Interviewer: The target is a bacterial TauD/TfdA-like domain-containing protein: MSLSAHFGLDAQPLHTDGAHLRHPPEVIALHSTTPNRTPTLLWSPTERGMTPWLPEFAQVGVFTVRNGRDSFLASAAEGAHVRFDPVCMSPADDSARQTVAYFAALEPVSVEWDRPDMFLLFDNRKCLHARAAVEAGDEERQLERRTYRWETPQ

The starting design is an 88-residue minibinder: RLRIRFDDDDDGRFRLRLEDDGDDSWDLLIIYPDLVPIFVFQLPPNPRSPDPDPDDFIEEILIAIYEFFGDFDRRRRPLRLLDSYRAR

Structure prediction before any mutation:
């Protein structure tokens, strides 16, 4: 079950897209033709020229990642990259449970969709993103979502 | 072909102006400008051309940004669309 199907119109927690994939998308683009009142939330460990860094428990904690009938083990942090989806990733040890609590306590920035034809681009490997609960009057809200990966020319 | 002009913002946000060879321009607001993973921008309210193909201009925007910040090597790789759908 996808994160979107699980939460419906309720608030979506911080996550990365494609966490169930061995190679998640690198870039996410969201586009709204019309304004709406339901913000997109973003958080990144990036700060003033610092390499993105996540706590050691996020690096060593083990999650079971489910992909349909398959599963594999992974941590939420691998170097500067993050993978996290609380629907498809189940914590398997105390460090992973600590990672879940850490991400749940973050204070993301809010991006408002307050002008027409807005695009929001972010690095899916270095940012967590979320959506606030869909506000009354926004039930017909639609964003166009595109995911991308850079190819390495040969 | 897009070009970037830099416009400094005292709020710790940067504003970039994207210019097309036509008469179109866009304001790009960068949140967290230090090695920025997040970009917000808006298409012009009165474009001279029909709706651009988002895949093409997103790639051009990312290349222009990487060149502006000196991350030149990533410019070599074409951007490949993996998936596209509508979400709430």
């Amino acid at each position: 079950m996808s994160l979107s199907a699980h939460f419906g119109l309720d608030a979506q927690p911080l996550h990365t897209d494609g966490a169930h994939l061995r190679h998640p998308p690198e870039v996410i683009a969201l586009h709204s033709t019309t304004p709406n009142r339901t913000p997109t939330l973003l958080w990144s460990p990036t700060e003033r020229g610092m390499t993105p860094w996540l706590p050691e428990f996020a690096q060593v904690g083990v999650f079971t990642v489910r992909n349909g009938r398959d599963s594999f083990l992974a941590s939420a942090a691998e170097g500067a990259h993050v993978r996290f989806d609380p629907v498809c990733m189940s914590p398997a040890d105390d460090s992973a449970r600590q990672t879940v609590a850490y991400f749940a306590a973050l204070e993301p920035v809010s991006v408002e969709w307050d002008r027409p034809d807005m695009f929001l681009l972010f690095d899916n490997r270095k940012c967590l993103h979320a959506r606030a609960a869909v506000e009354a009057g926004d039930e017909e809200r639609q964003l166009e979502r595109r995911t991308y990966r850079w190819e390495t020319p040969q | 072909r897009l070009r970037i002009r830099f416009d400094d913002d005292d709020d710790g946000r940067f504003r970039l102006r994207l210019e097309d060879d036509g008469d179109d321009s866009w304001d790009l607001l960068i949140i967290y400008p230090d090695l920025v993973p997040i970009f917000v921008f808006q298409l012009p309210p009165n474009p001279r051309s029909p709706d651009p193909d988002p895949d093409d201009f997103i790639e051009e925007i990312l290349i222009a940004i990487y060149e502006f910040f000196g991350d030149f090597d990533r410019r070599r790789r074409p951007l490949r669309l993996l998936d596209s759908y509508r979400a709430r």

Where do they meet?

Designer: Every structure and outcome here is computed, and none is measured. Two binder strands pair with target strands, one along Phe119 and Leu121, the other along the stretch from Leu143 to Arg149. A binder helix lies between them, over the target's Phe119, Leu121, Tyr148 and Trp150.

Interviewer: The first trial is R86P. The binder's Arg86 rests against the target's Gln142. If we introduce it, should we expect improvement?

Designer: No, expect no meaningful change. Proline only grazes the target's Gln142 and Leu143, so the arginine probably contributes little. The starting design remains the running best.

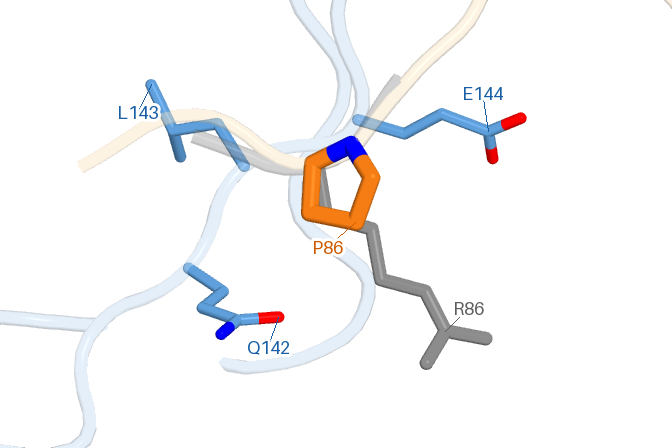
R86P near the target's Gln142, Leu143 and Glu144, with the old side chain gray, the new one orange and target residues blue. The close-ups each come from a single predicted structure, whose polar contacts are dashed; some don't hold up in repeat predictions, and the text doesn't count them.

Interviewer: Tyr66, on the binder's helix, lies against the target's Trp150. With Y66R, does binding go down?

Designer: Yes, it is predicted to drop. Arginine still reaches Trp150, but the binder's Glu59 loses that contact. An aromatic ring probably covers the tryptophan better than a flexible, charged chain. Tyr66 stays.

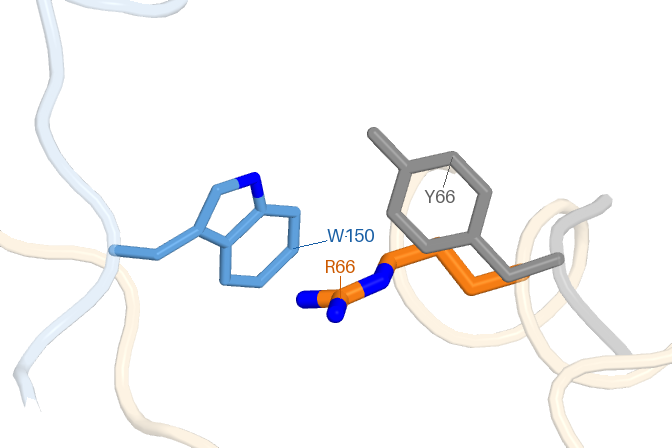
Y66R beside the target's Trp150.

Interviewer: Next is I38L+R80Q. The binder's Ile38 touches the target's Leu42 and Cys127, while its Arg80 pairs backbones with Arg149 and forms a salt bridge to Glu151. Beneficial, detrimental or neutral?

Designer: Neutral, by prediction, so neither is kept. Leu38 meets the target's Leu42, Leu120 and Phe122. Gln80 keeps the backbone pairing and hydrogen-bonds to Glu151. Each seems a fair substitute, though opposing effects could cancel.

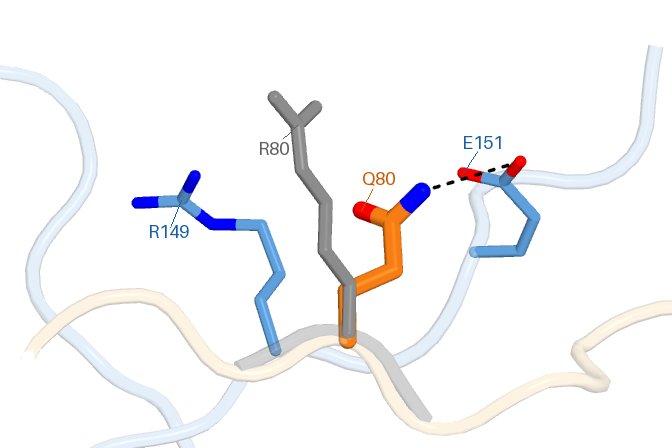
R80Q with the target's Arg149 and Glu151.

Interviewer: The binder's Arg74, in a loop, has no lasting contact with the target. How does R74S stack up against the running best?

Designer: Roughly level in the predictions. Serine makes no steady contact either, which likely explains the indifference. It isn't adopted.

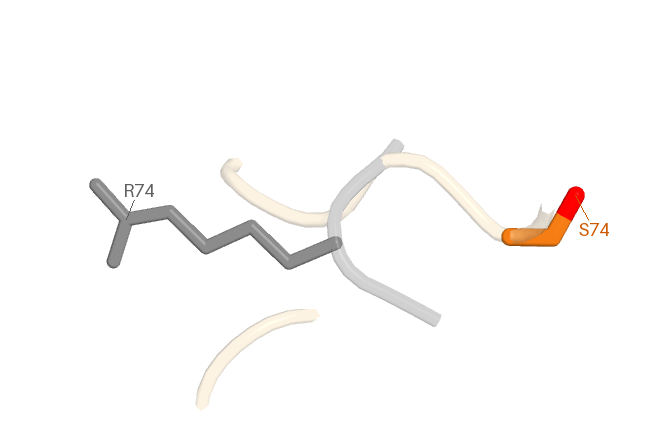
R74S, with the old binder laid onto the new pose and no target residue near enough to draw.

Interviewer: The binder's Leu81 sits against the target's Arg146 and Tyr148. Is the L81E variant a stronger binder?

Designer: No, it is predicted to bind about as well. Glutamate keeps the Tyr148 contact but loses Arg146, forming no salt bridge despite their opposite charges. This strand position appears tolerant, and leucine stays.

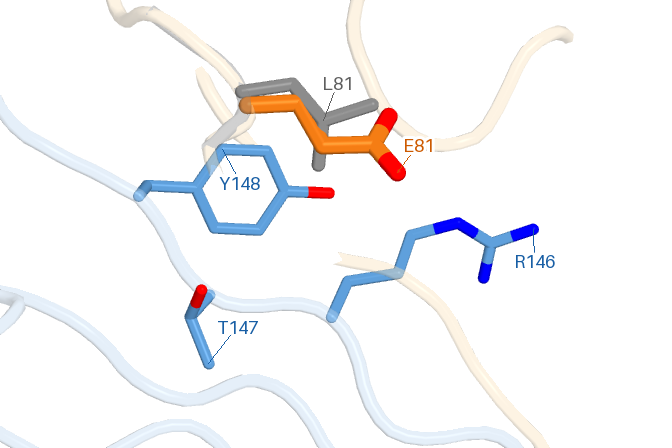
L81E alongside the target's Arg146, Thr147 and Tyr148.

Interviewer: The binder's helix residue Asp55 has a salt bridge to the target's Arg146 and a hydrogen bond to Tyr148, and Arg86 still touches Gln142. True or false: D55W+R86P would boost affinity.

Designer: True, predicted affinity goes up, and this becomes the running best. Trp55 spreads across the target's Ala29, His31, Phe119, Glu144 and Arg146, and hydrogen-bonds to Glu144. Pro86 touches Gln142. Since R86P alone was neutral, the tryptophan probably supplies the gain: its broad ring, with an NH to donate, seems worth more than the salt bridge.

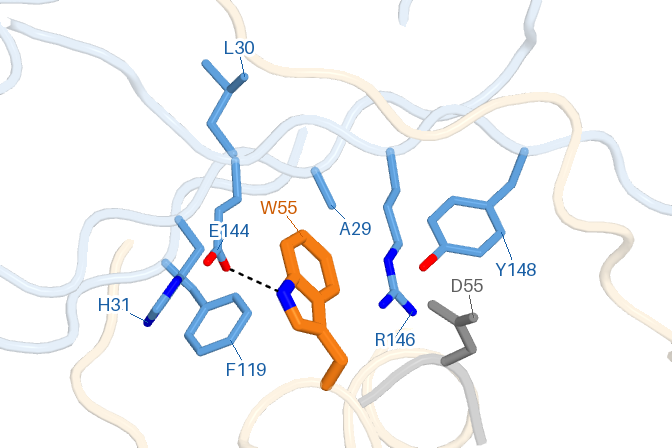
D55W among the target's Ala29, His31, Phe119, Glu144 and Arg146, with the old binder laid onto the new pose.

Interviewer: The binder's Tyr32 now contacts the target's Val111 and hydrogen-bonds to the backbone of Glu112, while its Glu59 just brushes Tyr148. Should we expect Y32M+E59L to help?

Designer: No, expect a decline, so both are dropped. Met32 lacks the hydroxyl and only skims the target's Val109, Ser110 and Val111. Leu59 settles against Tyr148, but the binder's Leu62 and Phe72 lose Trp150. Either change could be responsible.

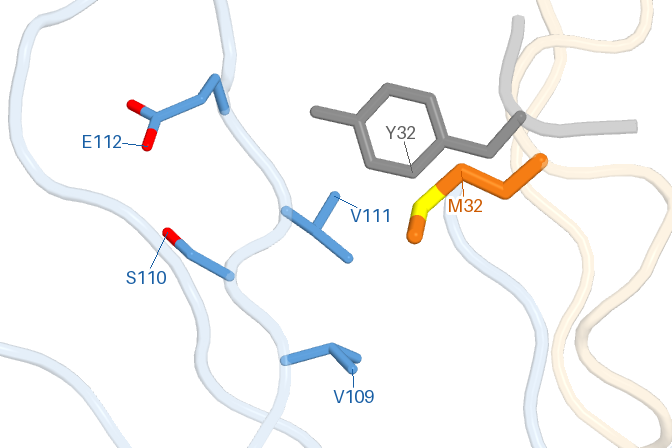
Y32M near the target's Val109, Ser110, Val111 and Glu112.

Interviewer: Back to the binder's Ile38, against the target's Leu42 and Cys127. If I introduce I38E, does binding fall?

Designer: Yes, in the model it falls. Glutamate finds no stable partner, and the binder's Ile31 and Tyr32 lose contacts too. This nonpolar patch probably cannot repay the cost of stripping water from a charge. Isoleucine stays.

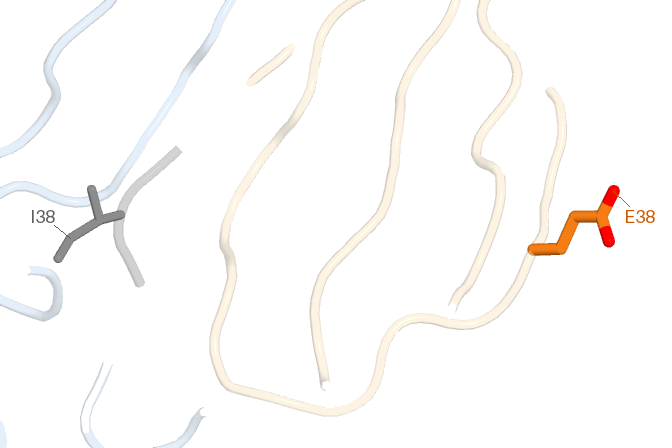
I38E, with the old binder laid onto the new pose and no target residue within drawing range.

Interviewer: The binder's Arg80 now pairs with the backbone of the target's Arg149 and leans on Glu151. Which label fits R80Y: beneficial, detrimental or neutral?

Designer: Detrimental, as computed, and it is discarded. Tyrosine keeps both contacts, so they don't explain the result. Elsewhere, the binder's Leu62 loses the target's Trp150, and its Asp71 comes near the like-charged Asp123. Perhaps a flexible polar chain, such as arginine or the earlier glutamine, fits more easily than a ring.

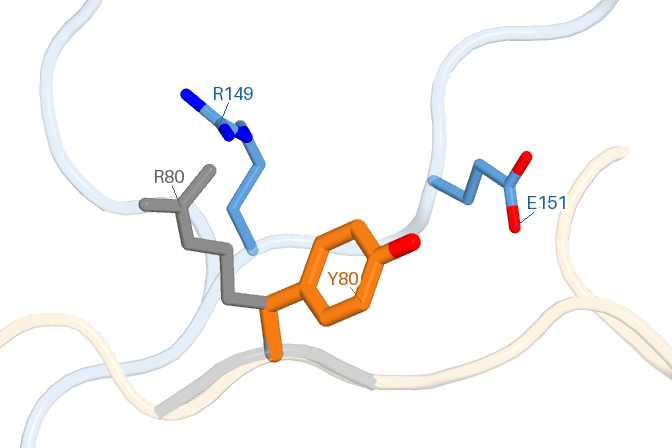
R80Y with the target's Arg149 and Glu151.

Interviewer: The binder's loop residue Ile31 touches the target's Arg115 and Met118. How does I31L compare with the running best?

Designer: It is predicted to come out ahead, and takes over as the running best. Leucine has the same partners, while the binder's Ile38 gains the target's Phe122 and its Arg77 gains Trp150. The different branching may let the loop seat better, though the local contacts don't show why.

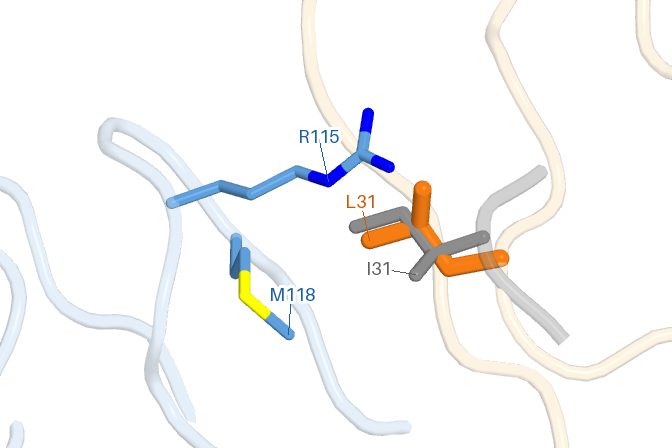
I31L against the target's Arg115 and Met118.

Interviewer: The binder's Pro78 lies against the target's Glu151 and shares a backbone hydrogen bond with it. Does P78K make a stronger binder?

Designer: No, a weaker one by prediction. Lysine keeps the backbone bond but loses the side-chain contact and forms no salt bridge. Proline's ring probably offers both a snug fit and stiffness just before the strand, so it stays.

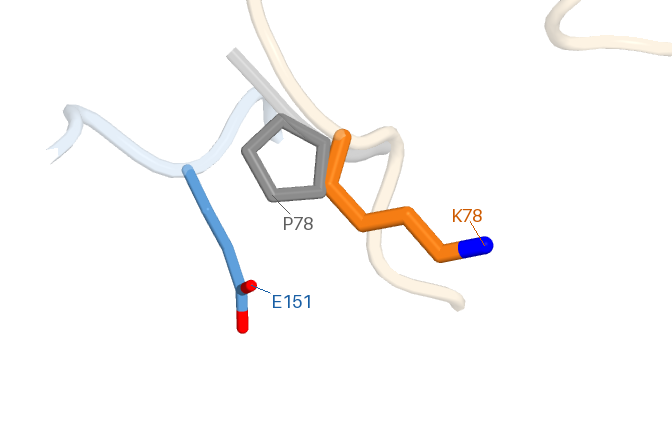
P78K next to the target's Glu151.

Interviewer: The binder's Phe41 pairs backbones with the target's Phe119, and its ring covers Phe119 and Leu121. True or false: F41T would raise affinity.

Designer: False; modelled affinity goes down. Threonine keeps only the backbone pairing, and the binder's Leu31 and Tyr32 lose contacts too. It suits a strand, but is probably too small and polar to cover this hydrophobic surface. Phe41 remains.

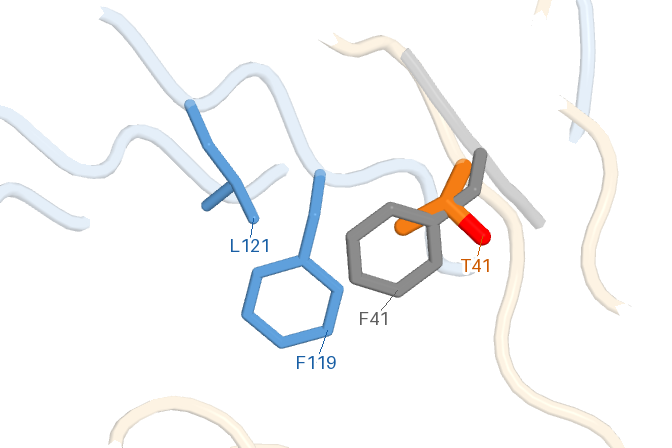
F41T with the target's Phe119 and Leu121.

Interviewer: The binder's Asp83 hydrogen-bonds to the target's Thr147 through its backbone. Should we expect an improvement from D83Q?

Designer: No, expect much the same. Glutamine makes the same bonds, which suggests the side chain matters little. The running best stands.

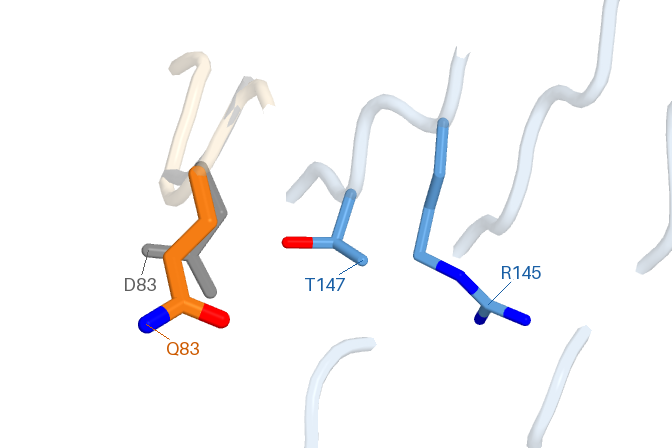
D83Q near the target's Arg145 and Thr147.

Interviewer: Leu62, on the binder's helix, nestles against the target's Val27, Leu121 and Tyr148. Does binding go down with L62F?

Designer: Yes, a drop is predicted. Phenylalanine keeps Val27 and Leu121 but loses Tyr148. The larger, flat ring probably fits this space less well, so leucine is retained.

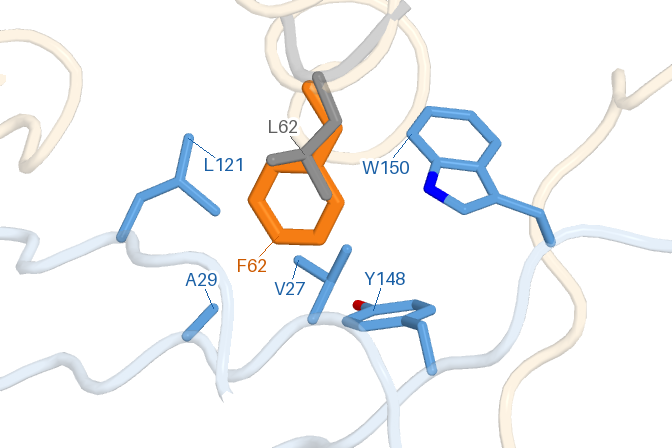
L62F among the target's Val27, Leu121, Tyr148 and Trp150.

Interviewer: Now W55E+L82D. The binder's Trp55 covers the target patch from Ala29 to Arg146. Its Leu82 pairs backbones with Thr147 and touches that residue, Pro25, Tyr148 and Arg149. Beneficial, detrimental or neutral?

Designer: Strongly detrimental in the predictions, and both are dropped. Glu55 forms a salt bridge with the target's Arg146, but gives up the rest of the patch and sits near the like-charged Glu144. Asp82 gains a salt bridge to Arg149 and loses Pro25. The new charge pairs apparently can't replace the nonpolar coverage, though the blame can't be divided.

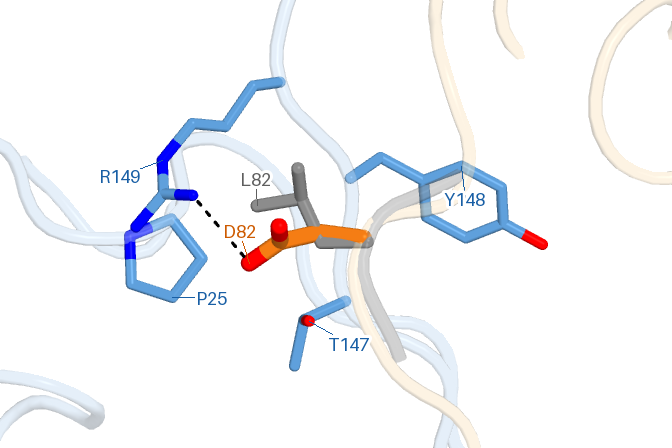
L82D with the target's Pro25, Thr147, Tyr148 and Arg149.

Interviewer: The binder's strand residue Val40 touches the target's Val111. How does V40L stack up?

Designer: Behind the running best, as modelled. Leucine loses Val111 and only grazes Leu120, while the binder's Leu31 and Tyr32 lose contacts. Compact, beta-branched valine probably suits the strand and leaves room for that loop. It stays.

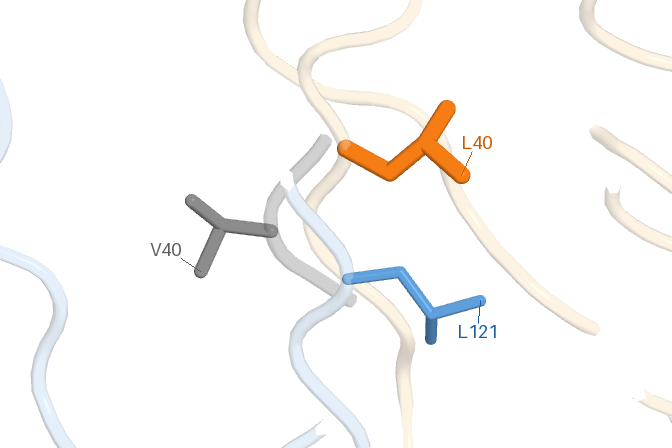
V40L near the target's Leu121, with the old binder laid onto the new pose.

Interviewer: At this stage the binder's Phe39 holds the target's Leu121 only by backbone pairing. Is the F39I variant a stronger binder?

Designer: Yes, it is predicted to be stronger, and becomes the running best. Isoleucine keeps the pairing and adds side-chain contact with Leu121, although the binder's Leu43 and Ile58 lose the target's Phe119. Beta branching favors strands, which may help along with the closer fit.

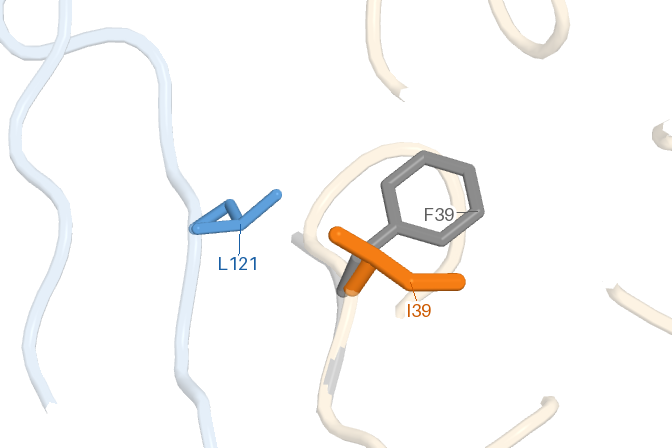
F39I against the target's Leu121.

Interviewer: The binder's Ile58 contacts the target's Leu121 and Tyr148, and Pro78 still has its backbone bond and ring contact with Glu151. True or false: I58V+P78R would boost affinity.

Designer: False; predicted affinity falls sharply, and neither is kept. The shorter Val58 touches Tyr148 but no longer reaches Leu121. Arg78 keeps only the backbone bond, as lysine did. Both losses plausibly matter, but this trial doesn't separate them.

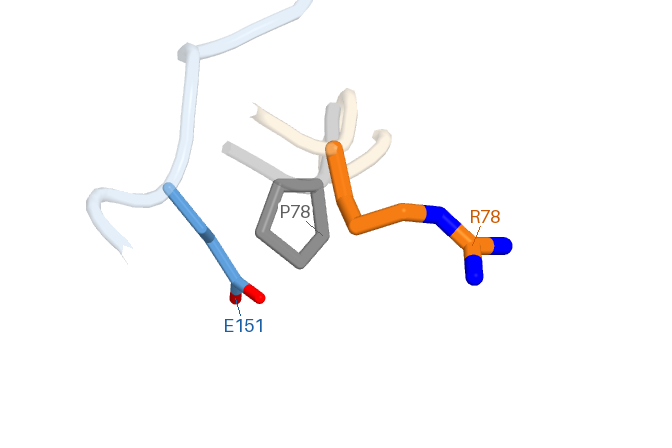
P78R next to the target's Glu151.

Interviewer: Which design comes out best overall?

Designer: The one carrying I31L+F39I+D55W+R86P. It is predicted to bind far better than the start, with a confidently modelled interface: RLRIRFDDDDDGRFRLRLEDDGDDSWDLLILYPDLVPIIVFQLPPNPRSPDPDPWDFIEEILIAIYEFFGDFDRRRRPLRLLDSYPAR

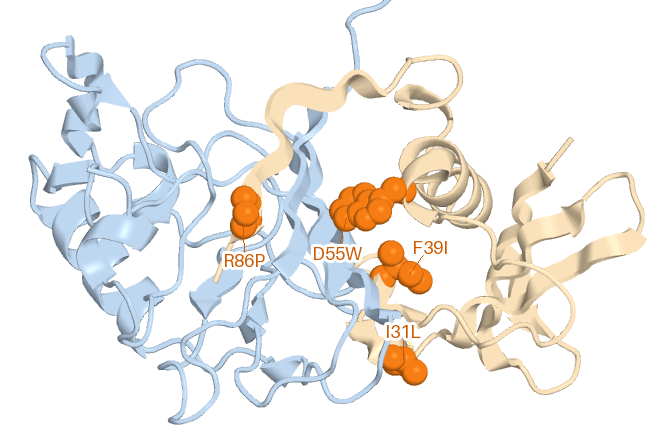
The whole final complex, with the target pale blue, the binder pale orange and side chains that differ from the start as orange spheres.

Interviewer: So what does this target want from a binder?

Designer: The predictions favor two paired strands with well-fitted hydrophobic side chains between them. On one strand, that means the binder's Ile39 and Phe41 over the target's Leu121 and Phe119, and a compact Val40 against Val111. Nearby, they favor leucine at binder position 31 and a nonpolar residue at 38.

On the binder's helix, they favor tryptophan at 55 for the patch around the target's His31 and Glu144, leucine at 62, and tyrosine at 66 against Trp150. Proline is preferred at 78, and a flexible polar residue at 80. The binder's Tyr32, Ile58 and Leu82 look worth keeping, though each was changed only in a pair. Its positions 74, 81, 83 and 86 tolerate the substitutions tried.

The predictions argue against putting charges on the hydrophobic patches, trading broad coverage for salt bridges, shrinking the binder's Phe41, and adding bulk at its positions 40 or 62.